Side-chain chemistry of a minibinder for a J domain-containing protein

The chemical problem at this site was to cover a largely helical surface on which small and nonpolar side chains lay among charged ones. Burying nonpolar surface is generally favorable, but burying a charge without a partner is costly. The target was a J domain-containing protein from Postia placenta, and the binder was a 76-residue minibinder. All complexes were computer models, so every binding outcome is a prediction, not a measurement.

Target sequence: MAAGKTLYDILGITQGASADTVRKAYKVKALETHPDHIVDRLKHSVHTQVRTAFDVLSDPAKRRAYDNGLNFMRTRVNVNVNMNDMQAKLARERAEWARQAETRHQERMKVLREEMLASQRRYQETMAKAELRYQERMQAMEDELRRKREAERQAEGNISETYDLAGRRSYG

Starting binder sequence: MSELEQEIYVRFLAILSTANIDDEDSEDEVFEELYEVLAEQIGVSKEEVKEFLEKNPDLMKKLRELFYFFIREMRR

Predicted complex (target, then binder):
């Protein structure tokens, strides 16, 4: 639907539009596509297209070159075509490309979903590793406290051993 | 000739009209932008767009002719 539109089509006007019509159409389209009204990233792209169309069509030199480029294409296109056959052919070609684009879009969405799932798995693995490290720290802290209590008992035992021979206590 | 070819041609003309092209050395940059724009519009990779266009040398010739025509037009 949006594919292959002229800059006039983007603004919703005809090629013969006056400069005032171009400006008025820009104001309307810019409001309709303004990011404040729609929070989607795709809206940013459409809004940019509207501004780009205005930048070209509001500049007389750029508009002249654009119009001459359109005429260049039209003079090189053979016009020996039946209108009913042309409309049917155009409909078929647009439908074919739309089907191909939809297929590629779905394939791209599959890849994106797979990447998201892989990222989620990596995040879960990171969280699991962080939890394991936390548990290892807590165990190390418990072990350190246990060693401190053991050292306190040794200190009390050393007081009890002070009236034996120097450092020679018969246990183990 | 086809509707698809005309749509690609018109998109390329829009790119040419918005770019501040200096000379013929800008050809690769403009074609690269065309690939990017079509890829985003269709929802495919840029490489898939390149492959499609390479299979249509008549269209590529017309796009190059438009590029050189447009440069001369802007120099006037």
């Amino acid at each position: 639907m949006a594919a292959g539109k002229t800059l006039y089509d983007i603004l919703g006007i005809t090629q013969g539009a006056s400069a005032d019509t171009v400006r008025k159409a820009y104001k309307v389209k810019a409001l309709e596509t303004h990011p404040d009204h729609i929070v989607d990233r795709l809206k940013h792209s459409v809004h940019t297209q509207v501004r780009t169309a205005f930048d070209v069509l509001s500049d007389p030199a750029k508009r002249r070159a654009y119009d001459n480029g359109l005429n260049f294409m039209r003079t090189r296109v053979n016009v020996n075509v039946n209108m009913n056959d042309m409309q049917a052919k155009l409909a078929r070609e647009r439908a074919e490309w739309a089907r191909q684009a939809e297929t590629r879009h779905q394939e791209r969405m599959k890849v994106l979903r797979e990447e998201m799932l892989a990222s989620q798995r990596r995040y879960q693995e990171t969280m699991a590793k962080a939890e394991l490290r936390y548990q290892e720290r807590m165990q190390a802290m418990e072990d350190e406290l246990r060693r401190k209590r053991e050292a306190e008992r040794q200190a009390e035992g050393n007081i009890s051993e002070t009236y034996d021979l120097a450092g020679r206590r018969s246990y183990g | 000739m086809s509707e698809l070819e005309q749509e690609i041609y018109v998109r390329f003309l829009a790119i040419l009209s918005t770019a501040n092209i200096d000379d013929e050395d800008s050809e690769d940059e403009v074609f690269e932008e065309l690939y990017e724009v079509l890829a985003e519009q269709i929802g495919v990779s840029k490489e898939e767009v390149k492959e499609f266009l390479e299979k249509n040398p008549d269209l590529m010739k017309k796009l190059r002719e438009l590029f050189y025509f447009f440069i001369r037009e802007m120099r006037r």

At the start, the binder engaged the target through helices 1 and 4. In helix 1, binder Val10, Leu13 and Ala14 covered a patch that included target Leu7, Tyr66, Leu70 and Met73. In helix 4, binder Phe69 and Phe70 lay against target Asn68 and Ala65, respectively, while binder Glu65 and Glu73 formed salt bridges with target Arg76 and Arg64. Each mutant was compared with the parent sequence, meaning the best design up to that point, and all substitutions refer to the binder.

Y9A was predicted to bind about as well as the parent sequence. Alanine still touched target Met73, as the tyrosine had. The binder moved, bringing its Leu13 and Leu66 against that methionine while its Glu7 left target Gly4. Neighboring side chains may have made up for the missing ring. Tyr9 was retained.

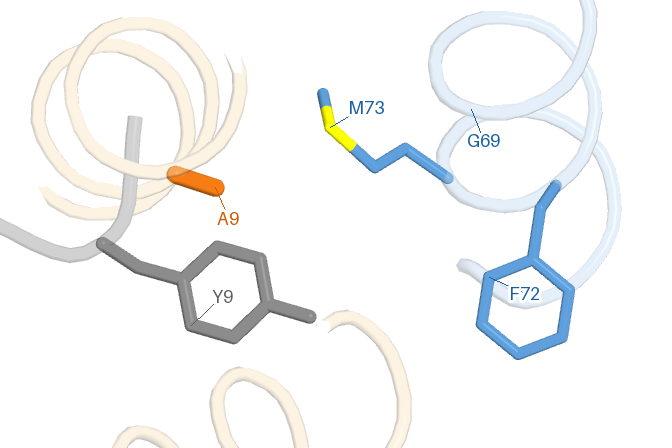
Y9A beside target Gly69, Phe72 and Met73, with the old side chain in gray, the new one in orange and target residues in blue. In every panel, a dashed line is a polar contact in that particular model; the description keeps to bonds found in a majority of the models.

V10Q+T18A was expected to reduce affinity sharply. Binder Val10 had rested against target Gly4, Thr6 and Met73, and binder Thr18 against target Thr52 and Val56, but the mutant could not be placed reliably on the target. A longer, polar glutamine might fit poorly where a compact valine had been, although the pair could not show which substitution was responsible. Both were discarded.

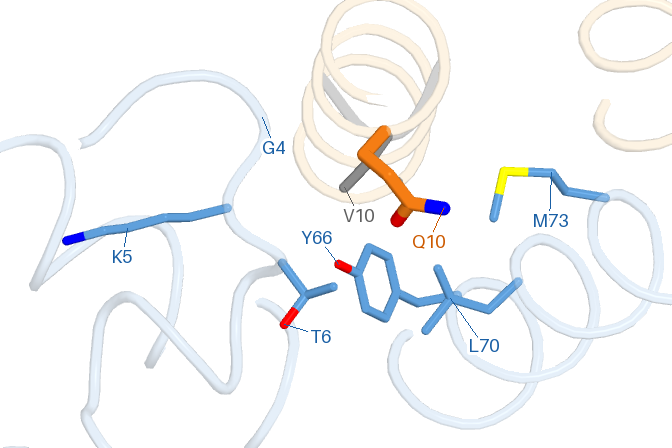
V10Q overlaid on the earlier binding position, near target Gly4, Thr6 and Met73.

For Q41E, the predicted effect was neutral. Gln41, in binder helix 2, had no stable partner, and after some movement of the binder the glutamate only grazed target Gln49. The added charge apparently found little to interact with, and the parent sequence stood.

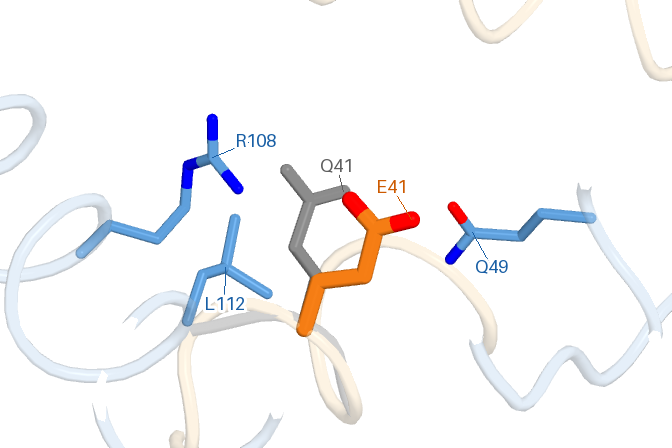
Q41E near target Gln49, Arg108 and Leu112, with the old binder overlaid on the new position.

K62M was expected to help. Lys62 in binder helix 4 had made no lasting contact, whereas methionine lay against target Arg76. An arginine offers a hydrocarbon stem as well as a positive tip, so an uncharged, flexible neighbor plausibly suited it better than another cation. The binder also resettled: its Gln6 reached target Met73, its Tyr9 hydrogen-bonded to the backbone of target Gly69, and its Phe52 met target Trp97, although its Ser17 left target Tyr66. This mutant became the parent sequence.

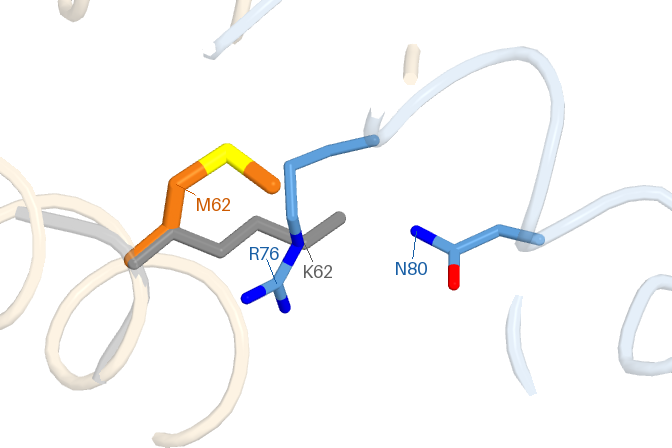
K62M near target Arg76 and Asn80, with the old binder overlaid on the new position.

E7I+S17V gave a large predicted loss. Binder Glu7 had touched target Ala3 and Gly4, and binder Ser17 had touched target Val56; with both replaced, no dependable binding arrangement emerged. Isoleucine and valine both branch at the beta carbon, which puts bulk near the backbone and is less favorable in a helix. Either might have disturbed helix 1, and neither was kept.

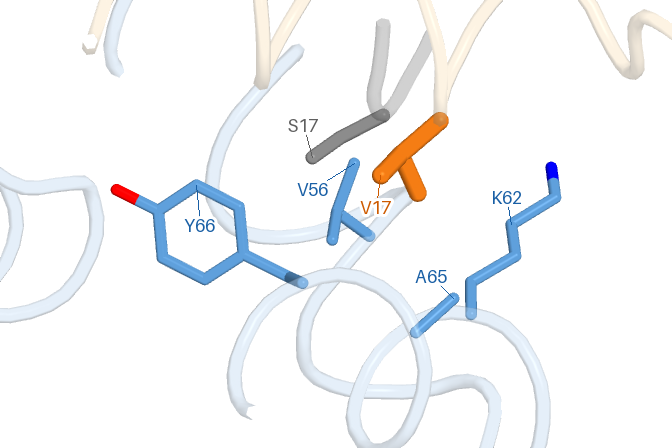
S17V near target Val56, Lys62, Ala65 and Tyr66.

D58W was expected to leave affinity essentially unchanged. Binder Asp58 had lacked a regular partner, and tryptophan reached target Leu90. A new nonpolar contact was thus not enough for a predicted gain, perhaps because the ring remained partly exposed. Asp58 stayed.

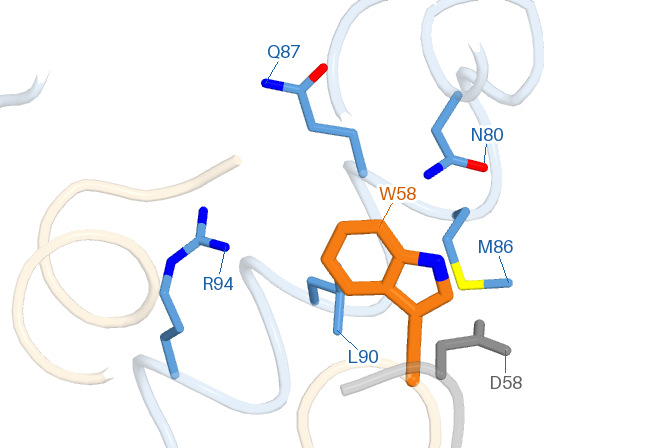
D58W near target Met86, Gln87, Leu90 and Arg94.

S2Y was predicted to bind neither better nor worse. Ser2, in the binder's opening loop, had been free of the target, and tyrosine only brushed target Gln87, while binder Glu3 gained a contact with target Ala3. A ring on a mobile chain end probably buried too little to matter, and it was not adopted.

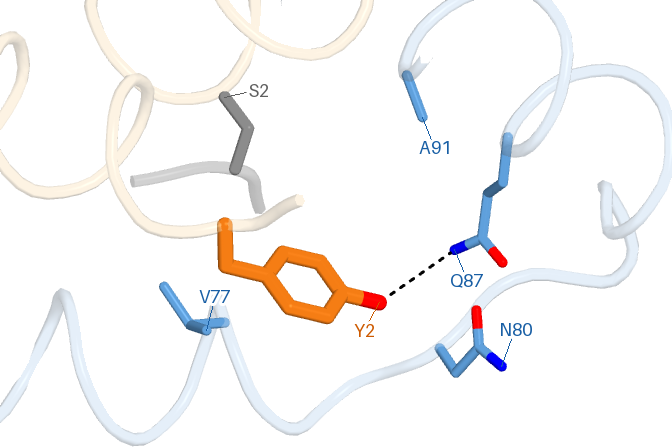
S2Y near target Val77, Asn80, Gln87 and Ala91.

Q6W+R76H was expected to hurt. Tryptophan kept the contact of binder Gln6 with target Met73 and added target Arg74, while histidine lost the faint contact of binder Arg76 with target Asn68. The binder shifted, breaking the hydrogen bond from its Tyr9 to target Gly69 and separating its Ile42 from target Ala101. The bulky ring may have displaced helix 1, but the histidine could also have been responsible. The pair was dropped.

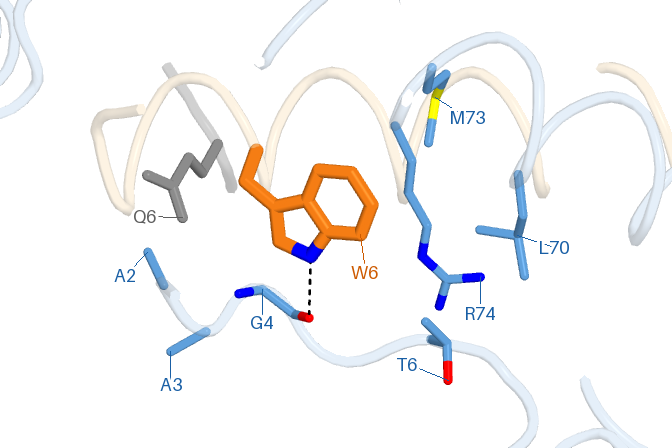
Q6W near target Ala3, Leu70, Met73 and Arg74.

T18A on its own made no appreciable predicted difference. Binder Thr18 had sat against target Thr52, whereas alanine only skimmed Thr52, Val56 and Lys62. Binder Ala14 and Ser17 gained contacts with target Leu7 and Tyr66, possibly in compensation. This tolerance pointed to V10Q as the likelier cause of the earlier double mutant's loss, though the parent sequence had since changed. Thr18 remained.

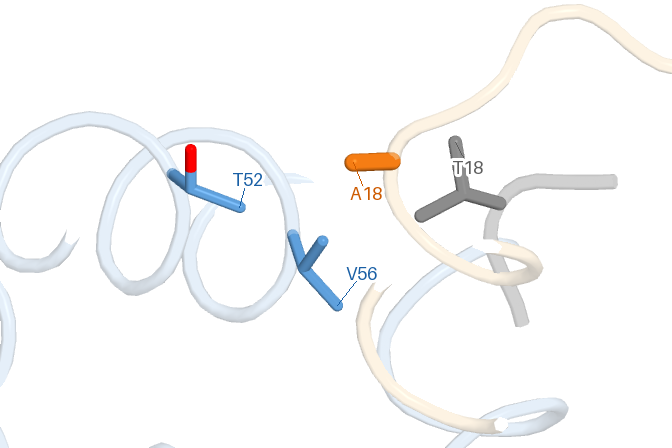
T18A beside target Thr52 and Val56.

F70V was predicted to bind worse. The ring of binder Phe70 had reached target Ala65, and valine made no consistent contact. Because alanine barely projects from a helix, covering it probably required a large side chain from the binder. Contacts gained along binder helix 1 did not make up the difference, and Phe70 was preserved.

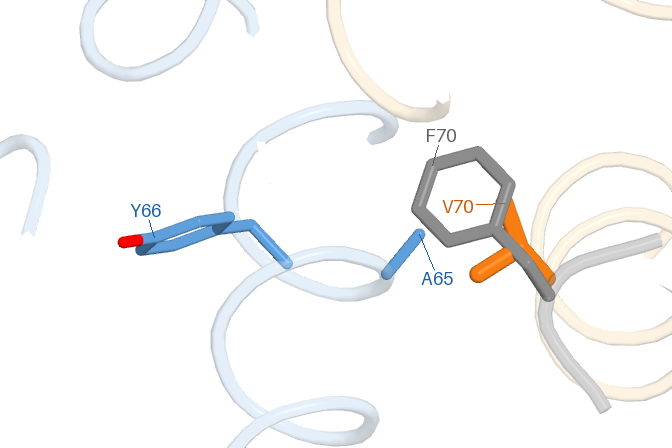
F70V near target Ala65 and Tyr66.

F52Y was expected to enhance affinity. Both rings at this position in binder helix 3 lay against target Trp97, and the added hydroxyl had no identified hydrogen-bond partner. The differences appeared elsewhere: binder Glu3 and Leu4 met target Leu90, and the backbone of Glu3 hydrogen-bonded to target Glu93, while binder Glu65 and Phe69 left target Phe72. Tyrosine may have favored a closer fit at the start of helix 1, though its own contacts did not explain the gain. It joined Met62 in the parent sequence.

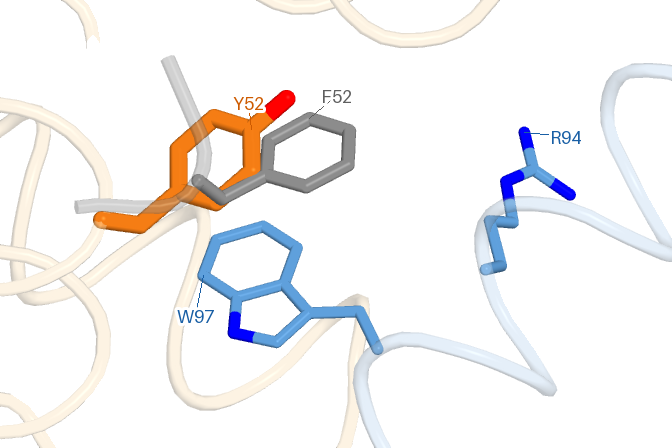
F52Y near target Arg94 and Trp97.

For E7I alone, the predicted effect was strongly negative. In this parent sequence, binder Glu7 touched target Gly4 and Leu90 and formed a salt bridge with target Arg94. Isoleucine could not pair with that charge, and it ended up against target Leu112 as the binder moved and its Glu3 lost hold of target Lys89, Leu90 and Glu93. The glutamate apparently helped to position helix 1. Since E7I had also been part of the earlier E7I+S17V mutant, that loss could not be pinned on the valine. Glu7 was kept.

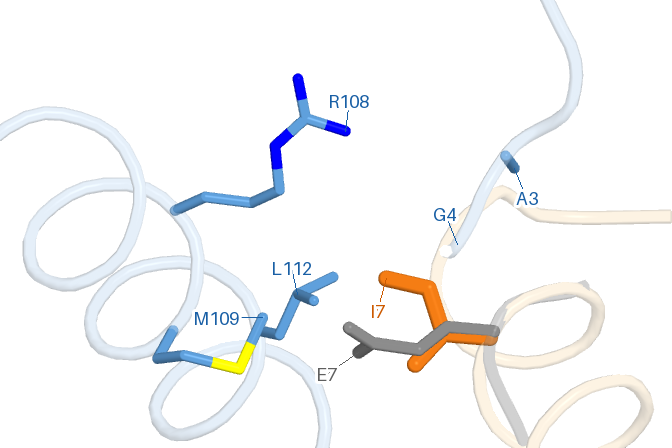
E7I with target Gly4, Arg108, Met109 and Leu112, showing the old binder overlaid on the new position.

Q6I was expected to reduce affinity. Binder Gln6 had spanned target Ala3, Met73 and Val77, but isoleucine held only Met73, and binder Val10 lost its own contact with that methionine. Even among nonpolar neighbors, the slender reach of glutamine seemed more useful than added hydrophobic bulk, a reading compatible with the earlier Q6W pair. The parent sequence was unchanged.

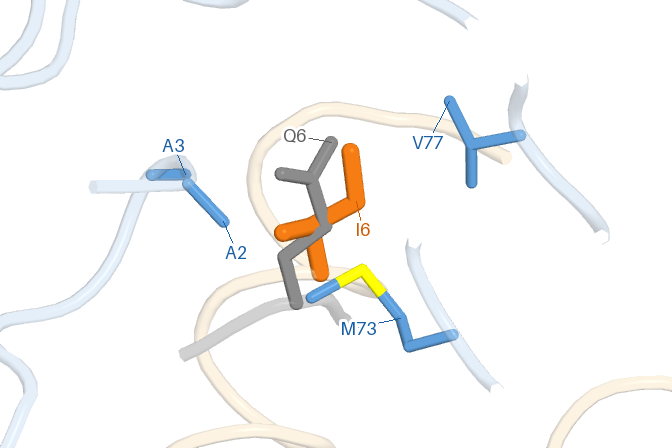
Q6I near target Ala2, Ala3, Met73 and Val77.

F69V+E73L was predicted to bind far worse. Binder Phe69 had covered target Ala65 and Asn68, while binder Glu73 had touched Ala65 and formed a salt bridge with target Arg64. The mutant yielded no trustworthy complex. Removing a ring and a charge pair together probably loosened helix 4, but their separate shares were unknown. Neither substitution was carried forward.

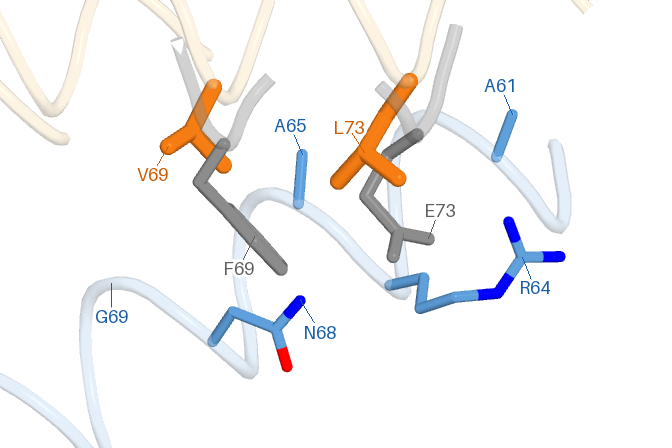
F69V+E73L near target Arg64, Ala65, Asn68 and Gly69.

E7F+I42P brought a predicted loss. Phenylalanine lay against target Ala2 and Ala3, giving up the salt bridge of binder Glu7 with target Arg94. Proline lost the contacts of binder Ile42 with target Arg94 and Trp97, and the binder shifted, its Leu4 leaving target Leu90. The result agreed with a preference for glutamate at position 7, but proline, which lacks a backbone amide hydrogen, might also have disrupted helix 2. Both were set aside.

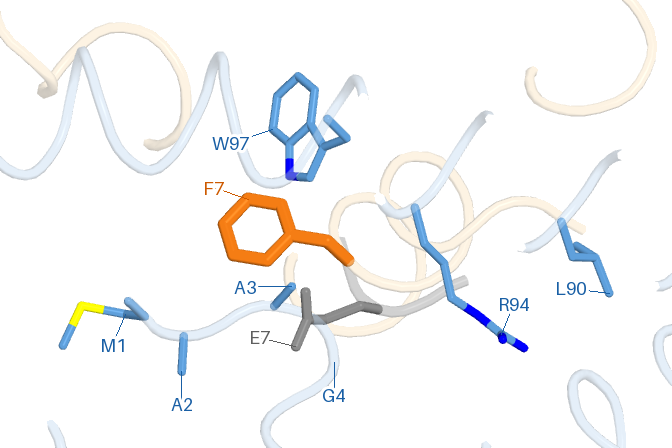
E7F near target Ala2, Ala3, Leu90 and Arg94.

R76H alone was expected to hurt greatly. Arg76, the binder's last residue, had been close to the like charge of target Arg64, and histidine had no persistent contact. Relieving that repulsion might have seemed useful, so the local contacts did not explain the result. Farther away, binder Glu3 and Leu4 lost interactions with target Glu93. The outcome also showed that the earlier Q6W+R76H loss need not have come from tryptophan. The arginine stayed.

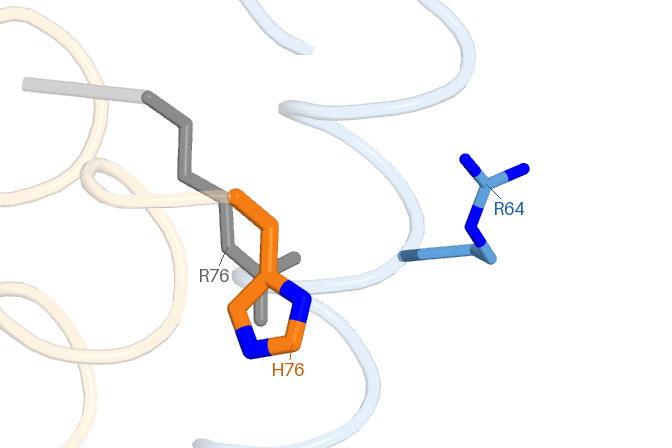
R76H near target Arg64.

E3P+S17A produced a predicted gain. Proline kept the contacts of binder Glu3 with target Met86, Lys89 and Leu90, though not its backbone hydrogen bond to target Glu93. Alanine touched target Val56 and Tyr66, just as binder Ser17 had. Proline is well tolerated in the first turn of a helix and offers a nonpolar ring, while alanine favors helices and avoids burying a hydroxyl. Either could have contributed, and both entered the parent sequence.

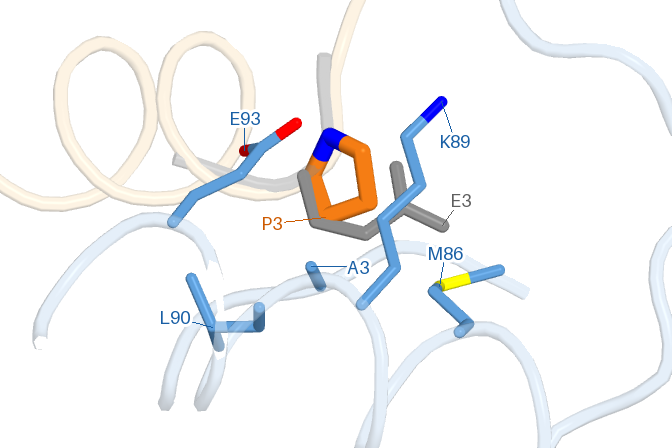
E3P near target Met86, Lys89, Leu90 and Glu93.

K55E was expected neither to help nor to hurt. Lysine and glutamate at this position in binder helix 3 both stayed clear of the target, which probably explained why reversing the charge mattered so little. Lys55 was retained.

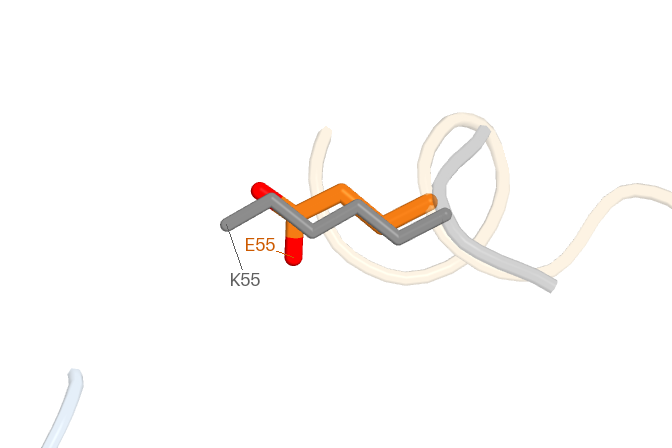
K55E, with no target residue close enough to be drawn.

The best design overall carried E3P+S17A+F52Y+K62M. It was predicted to bind far better than the starting binder, and its interface was modeled with confidence.

Final binder sequence: MSPLEQEIYVRFLAILATANIDDEDSEDEVFEELYEVLAEQIGVSKEEVKEYLEKNPDLMKMLRELFYFFIREMRR

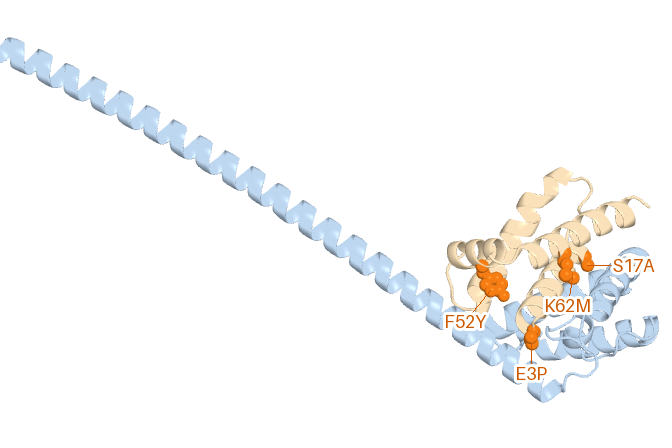
The whole final complex, with the target in pale blue, the binder in pale orange and the side chains that differ from the start as orange spheres.

Along binder helix 1, the predictions favored compact nonpolar side chains against nonpolar target surface: Pro3 by target Met86 and Leu90, Val10 by target Thr6 and Met73, and Ala17 by target Val56 and Tyr66, with Pro3 and Ala17 supported only as a pair. Binder Leu13 and Ala14 completed this face but were never varied. Within it, the models preferred a long, polar Gln6 and an acidic Glu7, the latter paired with target Arg94.

Elsewhere, the predictions favored tyrosine at binder position 52 against target Trp97, uncharged methionine at 62 beside target Arg76, and a large ring at 70 over target Ala65. Binder Phe69 and Glu73, the latter paired with target Arg64, appeared worth keeping, although they were changed only together. The models disfavored hydrophobic replacements at binder positions 6 and 7, smaller side chains in place of the helix 4 rings, and histidine in place of the terminal arginine. Added rings or altered charges at peripheral binder positions 2, 41, 55 and 58 offered no predicted benefit.